# Tuning a nanobody against a BolA-family protein

The starting design is a 114-residue nanobody aimed at a BolA-family transcriptional regulator from Roseibium hamelinense.

Target: MSVKKTIETKLQEQFAPVHLNVIDESENHRGHGGWREGGETHFRVQIASTAFDGMSRVNRHRAINDVLAQELQDGVHALAIEARSPDEPDTRIR

Starting nanobody: QVQLVESGGGLVQAEGSLRLSCLVSGDDFSKYIKGWYRQAPGKQREFVARILRLGLTLYADSVRGRFTISKDNSKKTLYLQMGSLQPEDTAVYYCRLLGDRTYWGQGTQVTVSS

The predicted pose of the binder on its target:
């Protein structure tokens, strides 16, 4: 199973998000530290879940990093996290 | 129909401990994200602790290190172990299930005297 699919599966199972988008952004980092041929080293996670209701941004990021600790240890160099409660405005709109 | 029954509340002195329980019936306990919230008189209901479907625990900063959320799937019971209690922890505590629908318990009163 790909690292992208593993990330998607783990986030779906833990947070039951109403929206989830996991984007491999590794090409943006070709030739830099942490990059490897074959990609799957840099991901963007866009996630909306009621699991984040009442939580600070720092604690939301901590929760996602905790769920994905193995992937961060094994080969994922960086995560860009966009985590919201479903009742919050989409950050693209401001 | 889904029912949530809290118990374990009461009067306790500052620095004391209590363990709250929430018995869930009427649906598959394991499929929900589960949590505890509290509401002090005149305040909005606030998040206390949450346990995700596969067991990861999350806490409000005000209770981190003092409270522990846990579950027992076989007993369909959610727990909140509360330690180092202070008067500001006084509130009605509610259990909550989050999934396709949200369910709330009736609440249990916790009163911490100085």
């Amino acid at each position: 199973m790909s690292v992208k699919k593993t990330i998607e599966t783990k986030l779906q199972e833990q947070f039951a998000p109403v929206h989830l988008n996991v984007i491999d952004e590794s090409e943006n980092h070709r030739g830099h530290g942490g990059w490897r041929e074959g990609g799957e080293t840099h991901f963007r996670v866009q996630i909306a879940s009621t699991a984040f209701d009442g939580m600070s941004r720092v604690n939301r990021h901590r929760a996602i990093n905790d769920v994905l600790a193995q992937e961060l240890q094994d080969g994922v160099h960086a995560l860009a996290i966009e985590a919201r409660s479903p009742d919050e405005p989409d950050t693209r709109i401001r | 129909q889904v029912q949530l029954v809290e118990s374990g509340g009461g009067l306790v002195q500052a620095e004391g401990s209590l363990r709250l329980s929430c018995l869930v019936s009427g649906d598959d306990f394991s499929k929900y994200i589960k949590g505890w919230y509290r509401q002090a008189p005149g305040k909005q209901r606030e998040f206390v602790a949450r346990i995700l479907r596969l067991g990861l625990t999350l806490y409000a900063d005000s209770v981190r290190g003092r409270f522990t959320i846990s579950k027992d799937n076989s007993k369909k019971t959610l727990y909140l172990q509360m330690g180092s209690l202070q008067p500001e922890d006084t509130a009605v505590y509610y259990c909550r299930l989050l999934g396709d629908r949200t369910y709330w318990g009736q609440g249990t009163q916790v009163t911490v005297s100085s």

Structures and binding effects here are model predictions, so experiments might show something different. Numbering runs sequentially along each chain, without an antibody scheme.

The binder leans heavily on its CDR2 loop. Its Leu52, Arg53 and Leu54 meet the target's Glu13 to Ala16, at the end of a helix. Binder Arg50 hydrogen-bonds to the backbone of target Ala51 and Asp53, while binder Leu56 and Leu58 reach the helix carrying target Ala63 and Asp66. From CDR3, Arg96 forms a salt bridge with target Asp53, and Leu98 rests on target Thr50.

Each trial mutates the best binder so far, called the parent, and is compared with it.

## Trial 1

Assume glycine 99 to leucine is introduced. Is binding predicted to drop?

Result: No, it is predicted to rise, and this becomes the parent. The CDR3 glycine has no lasting contact, whereas leucine's backbone hydrogen-bonds to target Thr50. A less flexible residue may steady the loop. In the binder's framework, Tyr37 gains a bond to the target's Asp53 backbone, though Asp61 loses one to target Asn59.

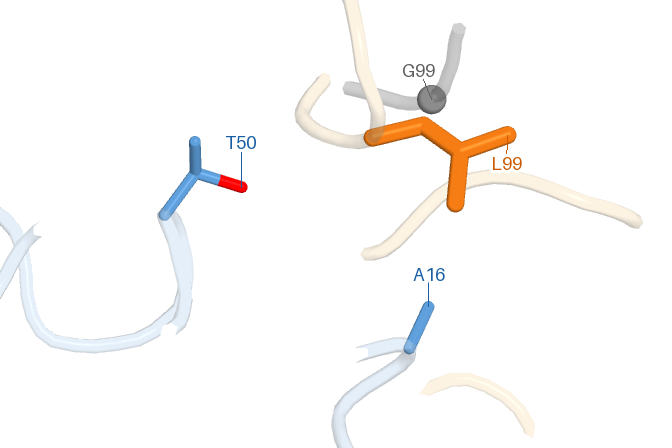
Glycine 99 to leucine near target Ala16 and Thr50, with the old side chain gray, the new one orange and target residues blue. Only one of the repeated predictions is pictured each time, with dashes for its possible hydrogen bonds; the description keeps to bonds found in a majority of the models.

## Trial 2

Does predicted binding get worse or better with arginine 50 to lysine, leucine 52 to valine and leucine 56 to aspartate?

Result: Far worse. No reliable bound arrangement emerges. Shortening Leu52 may weaken its packing on target Gln14 and Phe15, and aspartate could repel target Asp66, but these CDR2 mutations cannot be judged separately.

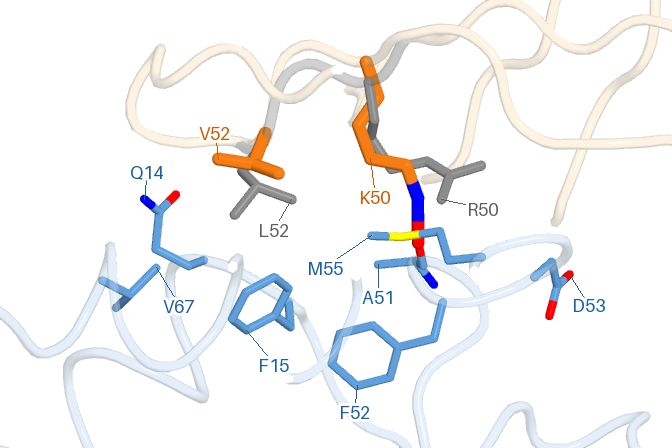
Arginine 50 to lysine and leucine 52 to valine, with target Gln14, Phe15, Ala51 and Asp53.

## Trial 3

Will leucine 56 to glutamine let the binder engage the target more strongly?

Result: No, less strongly, by prediction. Leucine lies against target Asp66 and Val67, which glutamine only grazes. This patch of helix seems to favor nonpolar packing over an amide without a partner.

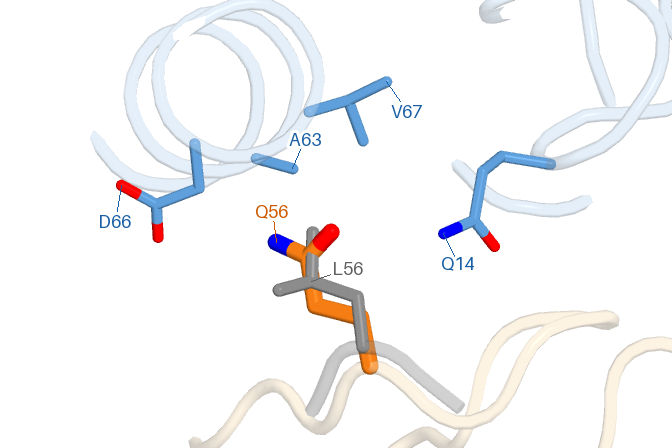
Leucine 56 to glutamine, with target Gln14, Ala63, Asp66 and Val67.

## Trial 4

Are leucine 54 to glutamine, leucine 98 to glycine and threonine 102 to isoleucine together an upgrade or a downgrade?

Result: A predicted upgrade, and all three carry forward. Binder Gln54 keeps the backbone bond to target Gln14 and adds packing on target Glu13, a polar setting that should suit it. In CDR3, Ile102 takes over the packing on target Thr50 that position 98 gives up. Binder Arg53 also gains a backbone bond with target Gln14. No single mutation can claim the credit.

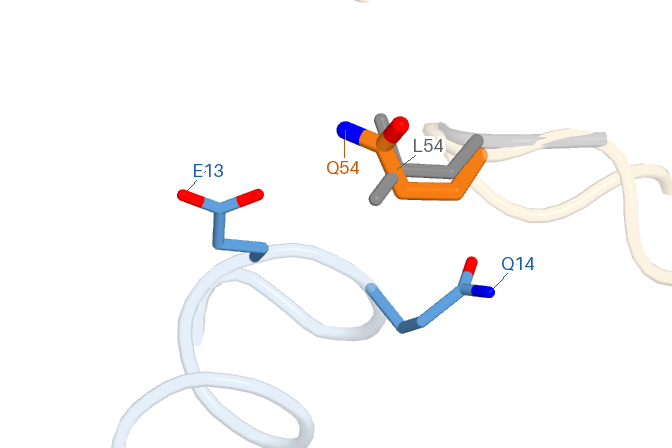
Leucine 54 to glutamine, with target Glu13 and Gln14.

## Trial 5

Suppose we make leucine 52 to tyrosine, arginine 53 to tryptophan and glycine 55 to lysine. Is binding predicted to drop?

Result: Yes, steeply. The binder finds no convincing placement. Adding this much bulk to CDR2 may spoil its fit around target Glu13 to Ala16.

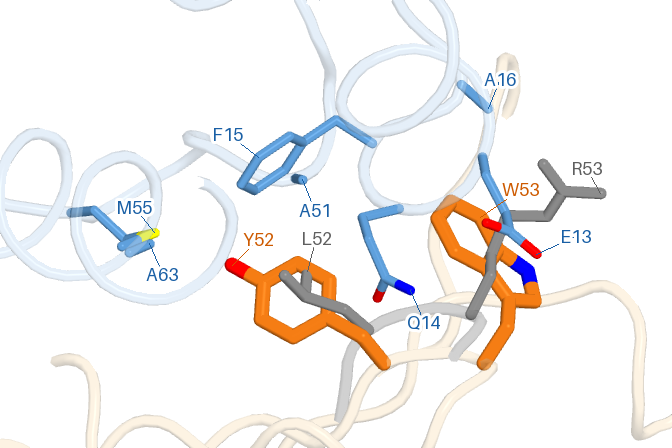
Arginine 53 to tryptophan and leucine 52 to tyrosine, with target Glu13 to Ala16.

## Trial 6

Is binding expected to worsen or improve with isoleucine 33 to tyrosine, glycine 55 to leucine and leucine 99 to isoleucine?

Result: To worsen greatly. The complex is too uncertain to read contacts from. In the parent, CDR1's Ile33 fits against target Phe15 and Ala51, where tyrosine might be too large, but the other mutations could matter as much.

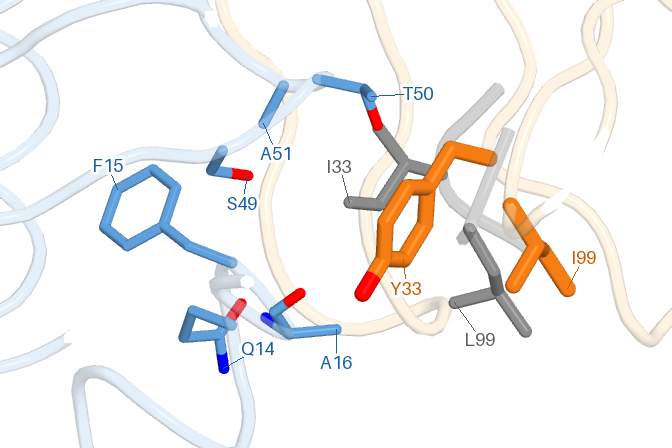
Isoleucine 33 to tyrosine and leucine 99 to isoleucine, with target Phe15, Ala16, Thr50 and Ala51.

## Trial 7

Will leucine 56 to threonine, tyrosine 59 to leucine and glycine 98 to asparagine strengthen the binder's hold?

Result: No, the predicted hold is far weaker. Binder Thr56 bonds to target Gln14, and binder Asn98 to target Thr50. However, position 56 stops packing on target Asp66 and Val67, and binder positions 59 and 99 lose their backbone bonds to target Asn59 and Thr50. The new hydrogen bonds apparently do not repay these losses.

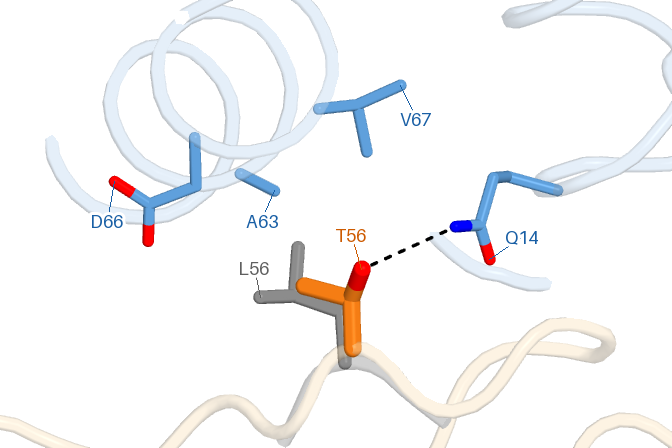
Leucine 56 to threonine, with target Gln14, Ala63, Asp66 and Val67.

## Trial 8

Is combining glycine 55 to serine, glycine 98 to alanine and leucine 99 to arginine a step up or down?

Result: A large predicted step down. No dependable binding geometry appears. Both glycines only brush the target, so contacts explain little. Glycine permits backbone shapes that other residues resist, which may matter in these loops, though the arginine could also be responsible.

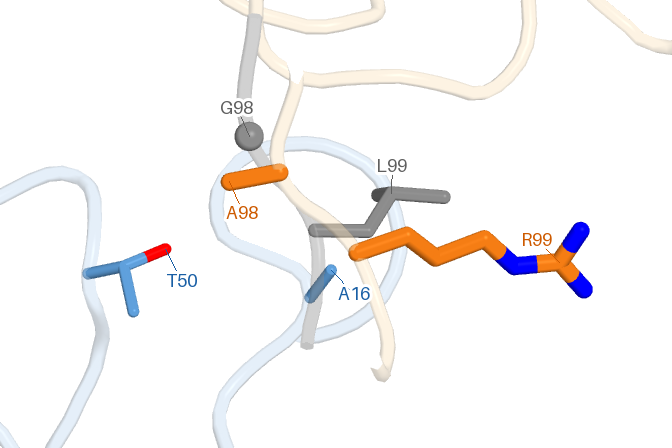
Leucine 99 to arginine and glycine 98 to alanine, with target Ala16 and Thr50.

## Trial 9

Assume arginine 50 to asparagine is introduced. Is binding predicted to fall?

Result: No, it is predicted to rise, making this the parent. Asparagine keeps the hydrogen bond to the target's Ala51 backbone, while binder Tyr37 now packs on target Asp53. A compact polar group may supply the bond with less crowding. The gain comes despite binder Arg64 losing its bond to target Asn59.

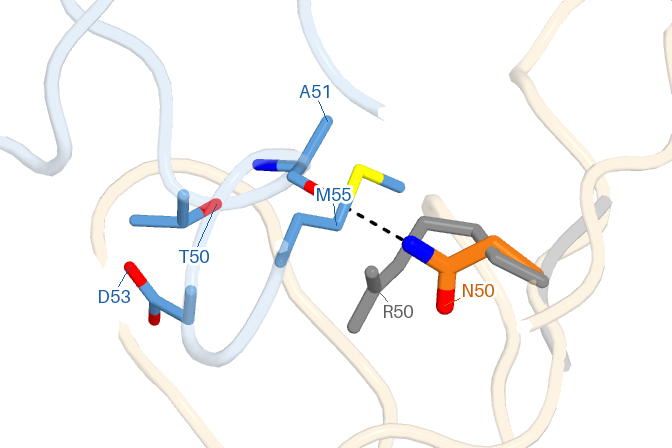
Arginine 50 to asparagine, with target Thr50, Ala51, Asp53 and Met55.

## Trial 10

Does binding get worse or better with leucine 99 to histidine?

Result: Most likely neither, by prediction, so leucine stays. Histidine retains the backbone bond to target Thr50 and adds packing on target Ala16. That shared bond may matter more than the extra contact.

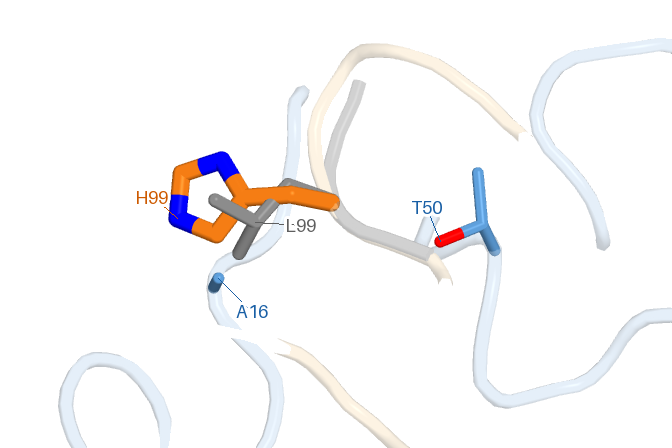
Leucine 99 to histidine, with target Ala16 and Thr50.

## Trial 11

Will arginine 53 to glutamate make the binder engage more strongly?

Result: No, far less strongly in the prediction. Arginine bonds to the backbone of target Glu13 and Gln14 and packs on target Ala16. Glutamate hardly reaches this stretch, and binder Gln54 and Leu99 lose their backbone bonds too. A negative charge probably sits poorly near Glu13 and the exposed carbonyls at a helix end.

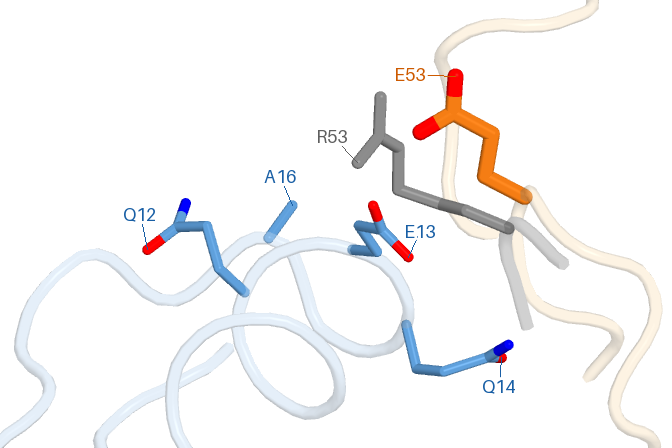
Arginine 53 to glutamate, with target Gln12, Glu13, Gln14 and Ala16.

## Trial 12

Do leucine 52 to tyrosine, glutamine 54 to glycine and isoleucine 102 to proline amount to an upgrade or a downgrade?

Result: A large predicted downgrade. Tyrosine leaves target Gln14 for target Ala51 and Ala63. Glycine keeps its backbone bond but cannot pack on target Glu13 and Gln14, and proline only skims target Thr50. The damage may be cumulative.

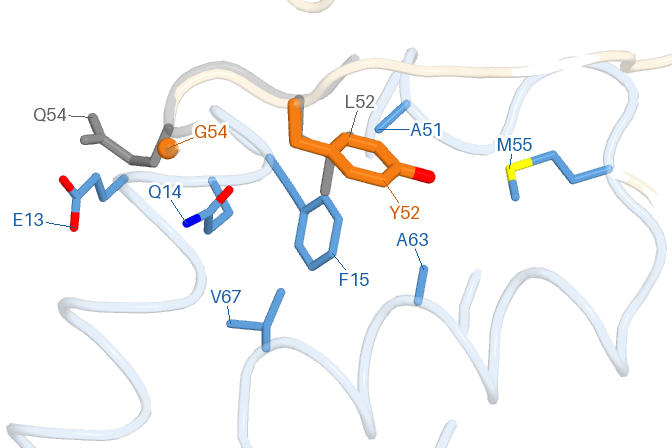
Leucine 52 to tyrosine and glutamine 54 to glycine, with target Glu13, Gln14, Phe15, Ala51 and Ala63.

## Trial 13

Suppose tyrosine 59 to leucine is made alone. Is binding predicted to drop?

Result: No, it is predicted to stay about level, and the parent is kept. Either residue makes only glancing contact with target Asn59. This suggests that trial 7's loss owes more to its other mutations, although the parent has since changed.

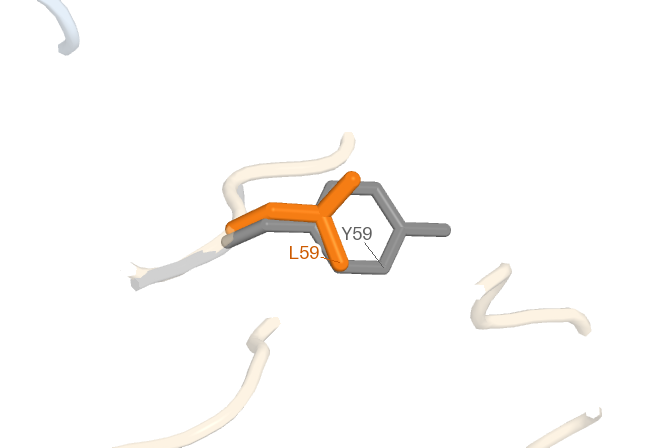
Tyrosine 59 to leucine, with no target residue close enough to be drawn.

## Trial 14

Is predicted binding worse or better with isoleucine 33 to asparagine?

Result: Worse. Isoleucine's packing on target Phe15 and Ala51 fades to a light touch, and binder Arg53 loses its backbone bond with target Gln14. An amide is probably a poor match for this hydrophobic patch.

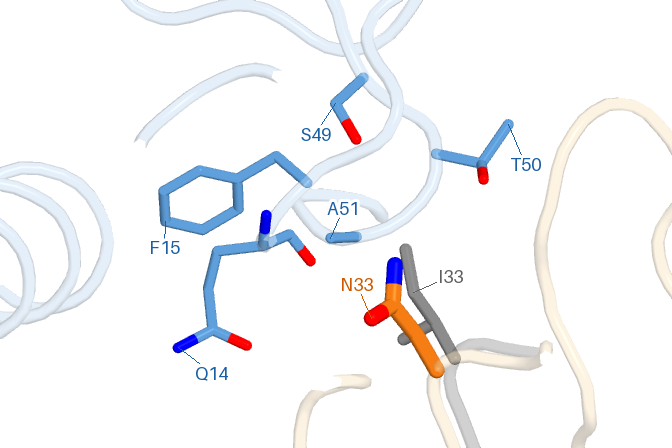
Isoleucine 33 to asparagine, with target Gln14, Phe15 and Ala51.

## Trial 15

Will arginine 53 to tryptophan, on its own, tighten binding?

Result: No, binding is predicted to be far weaker. Tryptophan still packs here and keeps the backbone bond with target Gln14, but the bond to the target's Glu13 backbone disappears. Glutamate also lacks it, suggesting that arginine's positively charged, hydrogen-donating tip is what counts.

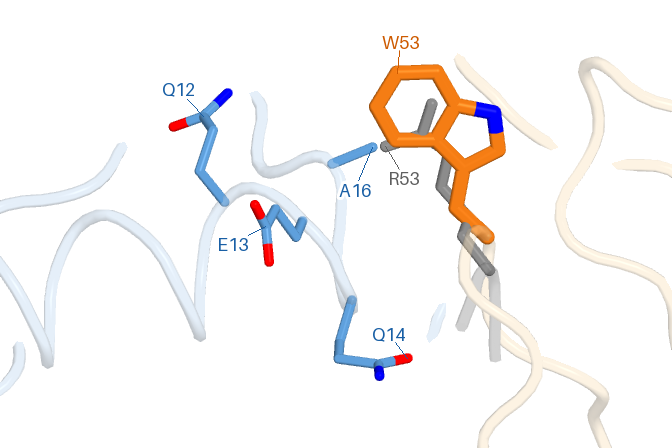
Arginine 53 to tryptophan, with target Gln12, Glu13, Gln14 and Ala16.

## Trial 16

Is asparagine 50 to phenylalanine an upgrade or a downgrade?

Result: A predicted downgrade. The ring packs on target Ala51 and Met55 but cannot hydrogen-bond to the Ala51 backbone. Binder Leu58 and Arg96 also lose packing on target Met55 and Asp53, respectively, perhaps because the ring disturbs its neighbors.

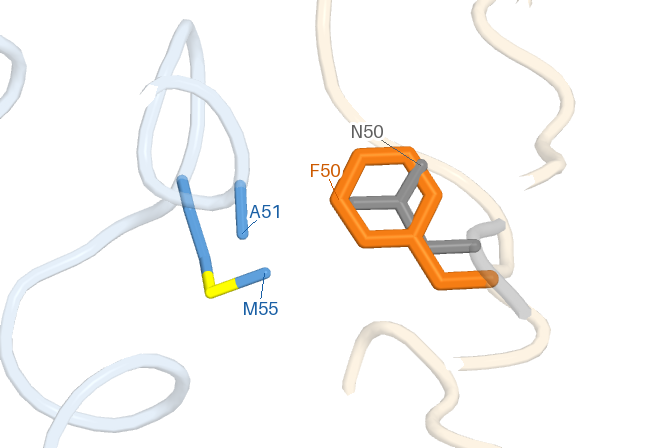
Asparagine 50 to phenylalanine, with target Ala51 and Met55.

## Trial 17

Assume leucine 52 to tyrosine is the only mutation. Is binding predicted to drop?

Result: Yes, it is predicted to drop. Tyrosine gains a bond to the target's Ala51 backbone but gives up packing on target Gln14, and binder Phe47 slips off target Gly54. Leucine's shape seems to fit better. The loss is smaller than in trial 12, so the other mutations there probably contribute.

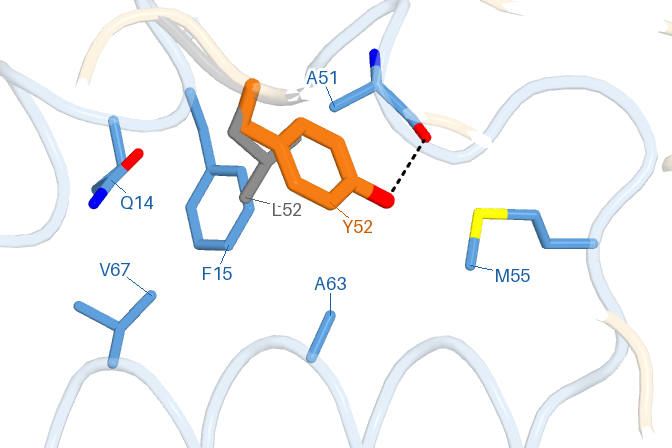
Leucine 52 to tyrosine, with target Gln14, Phe15, Ala51 and Met55.

## Trial 18

Does predicted binding worsen or improve with leucine 52 to glycine, leucine 56 to lysine and arginine 96 to lysine?

Result: It worsens greatly. The binder shifts on the target. Its Lys56 gains a salt bridge with target Asp66, but Gly52 no longer packs on target Phe15, and Lys96 lacks arginine's salt bridge with target Asp53. The new charge pair seems unable to replace these anchors.

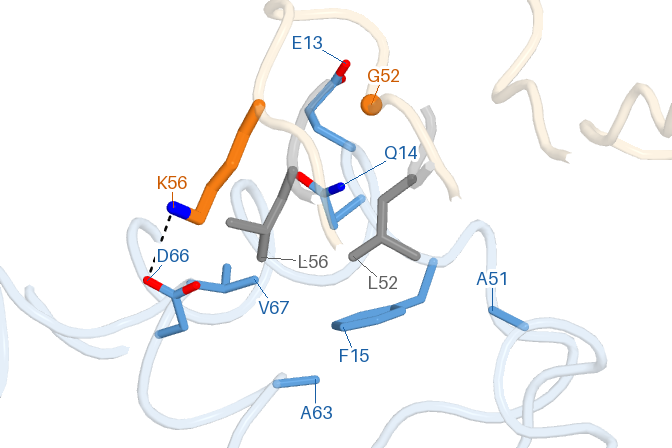
Leucine 56 to lysine and leucine 52 to glycine, with target Gln14, Phe15, Asp66 and Val67.

## The final design

The best design comes from trial 9 and carries Asn50, Gln54, Gly98, Leu99 and Ile102. It is predicted to bind far better than the start, with moderate confidence in the modelled interface.

Final nanobody: QVQLVESGGGLVQAEGSLRLSCLVSGDDFSKYIKGWYRQAPGKQREFVANILRQGLTLYADSVRGRFTISKDNSKKTLYLQMGSLQPEDTAVYYCRLGLDRIYWGQGTQVTVSS

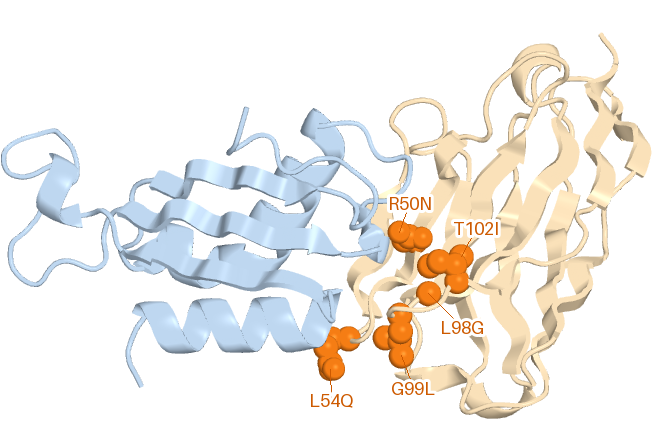
The final complex, with the target pale blue, the binder pale orange and side chains that differ from the start as orange spheres.

## What this target wants

The predictions favor aliphatic side chains on the target's nonpolar patches: binder Ile33 and Leu52 at target Phe15, and binder Leu56 at target Val67. Binder Phe47 and Leu58, never varied, cover target Met55.

They also favor hydrogen bonds to the target's backbone, from arginine at binder position 53 to Glu13 and from a small polar residue at position 50 to Ala51. Binder Arg96 pairs with target Asp53, though it is never tested alone. Leucine or histidine at binder position 99 supports the backbone bond to target Thr50. Binder Gln54, Gly98 and Ile102 are favored as a set.

The predictions argue against polar replacements at binder positions 33 and 56, aromatic rings at 50, 52 and 53, and a negative charge at 53. Replacing binder Gly55 or Gly98 looks risky, although the evidence comes only from combined mutations.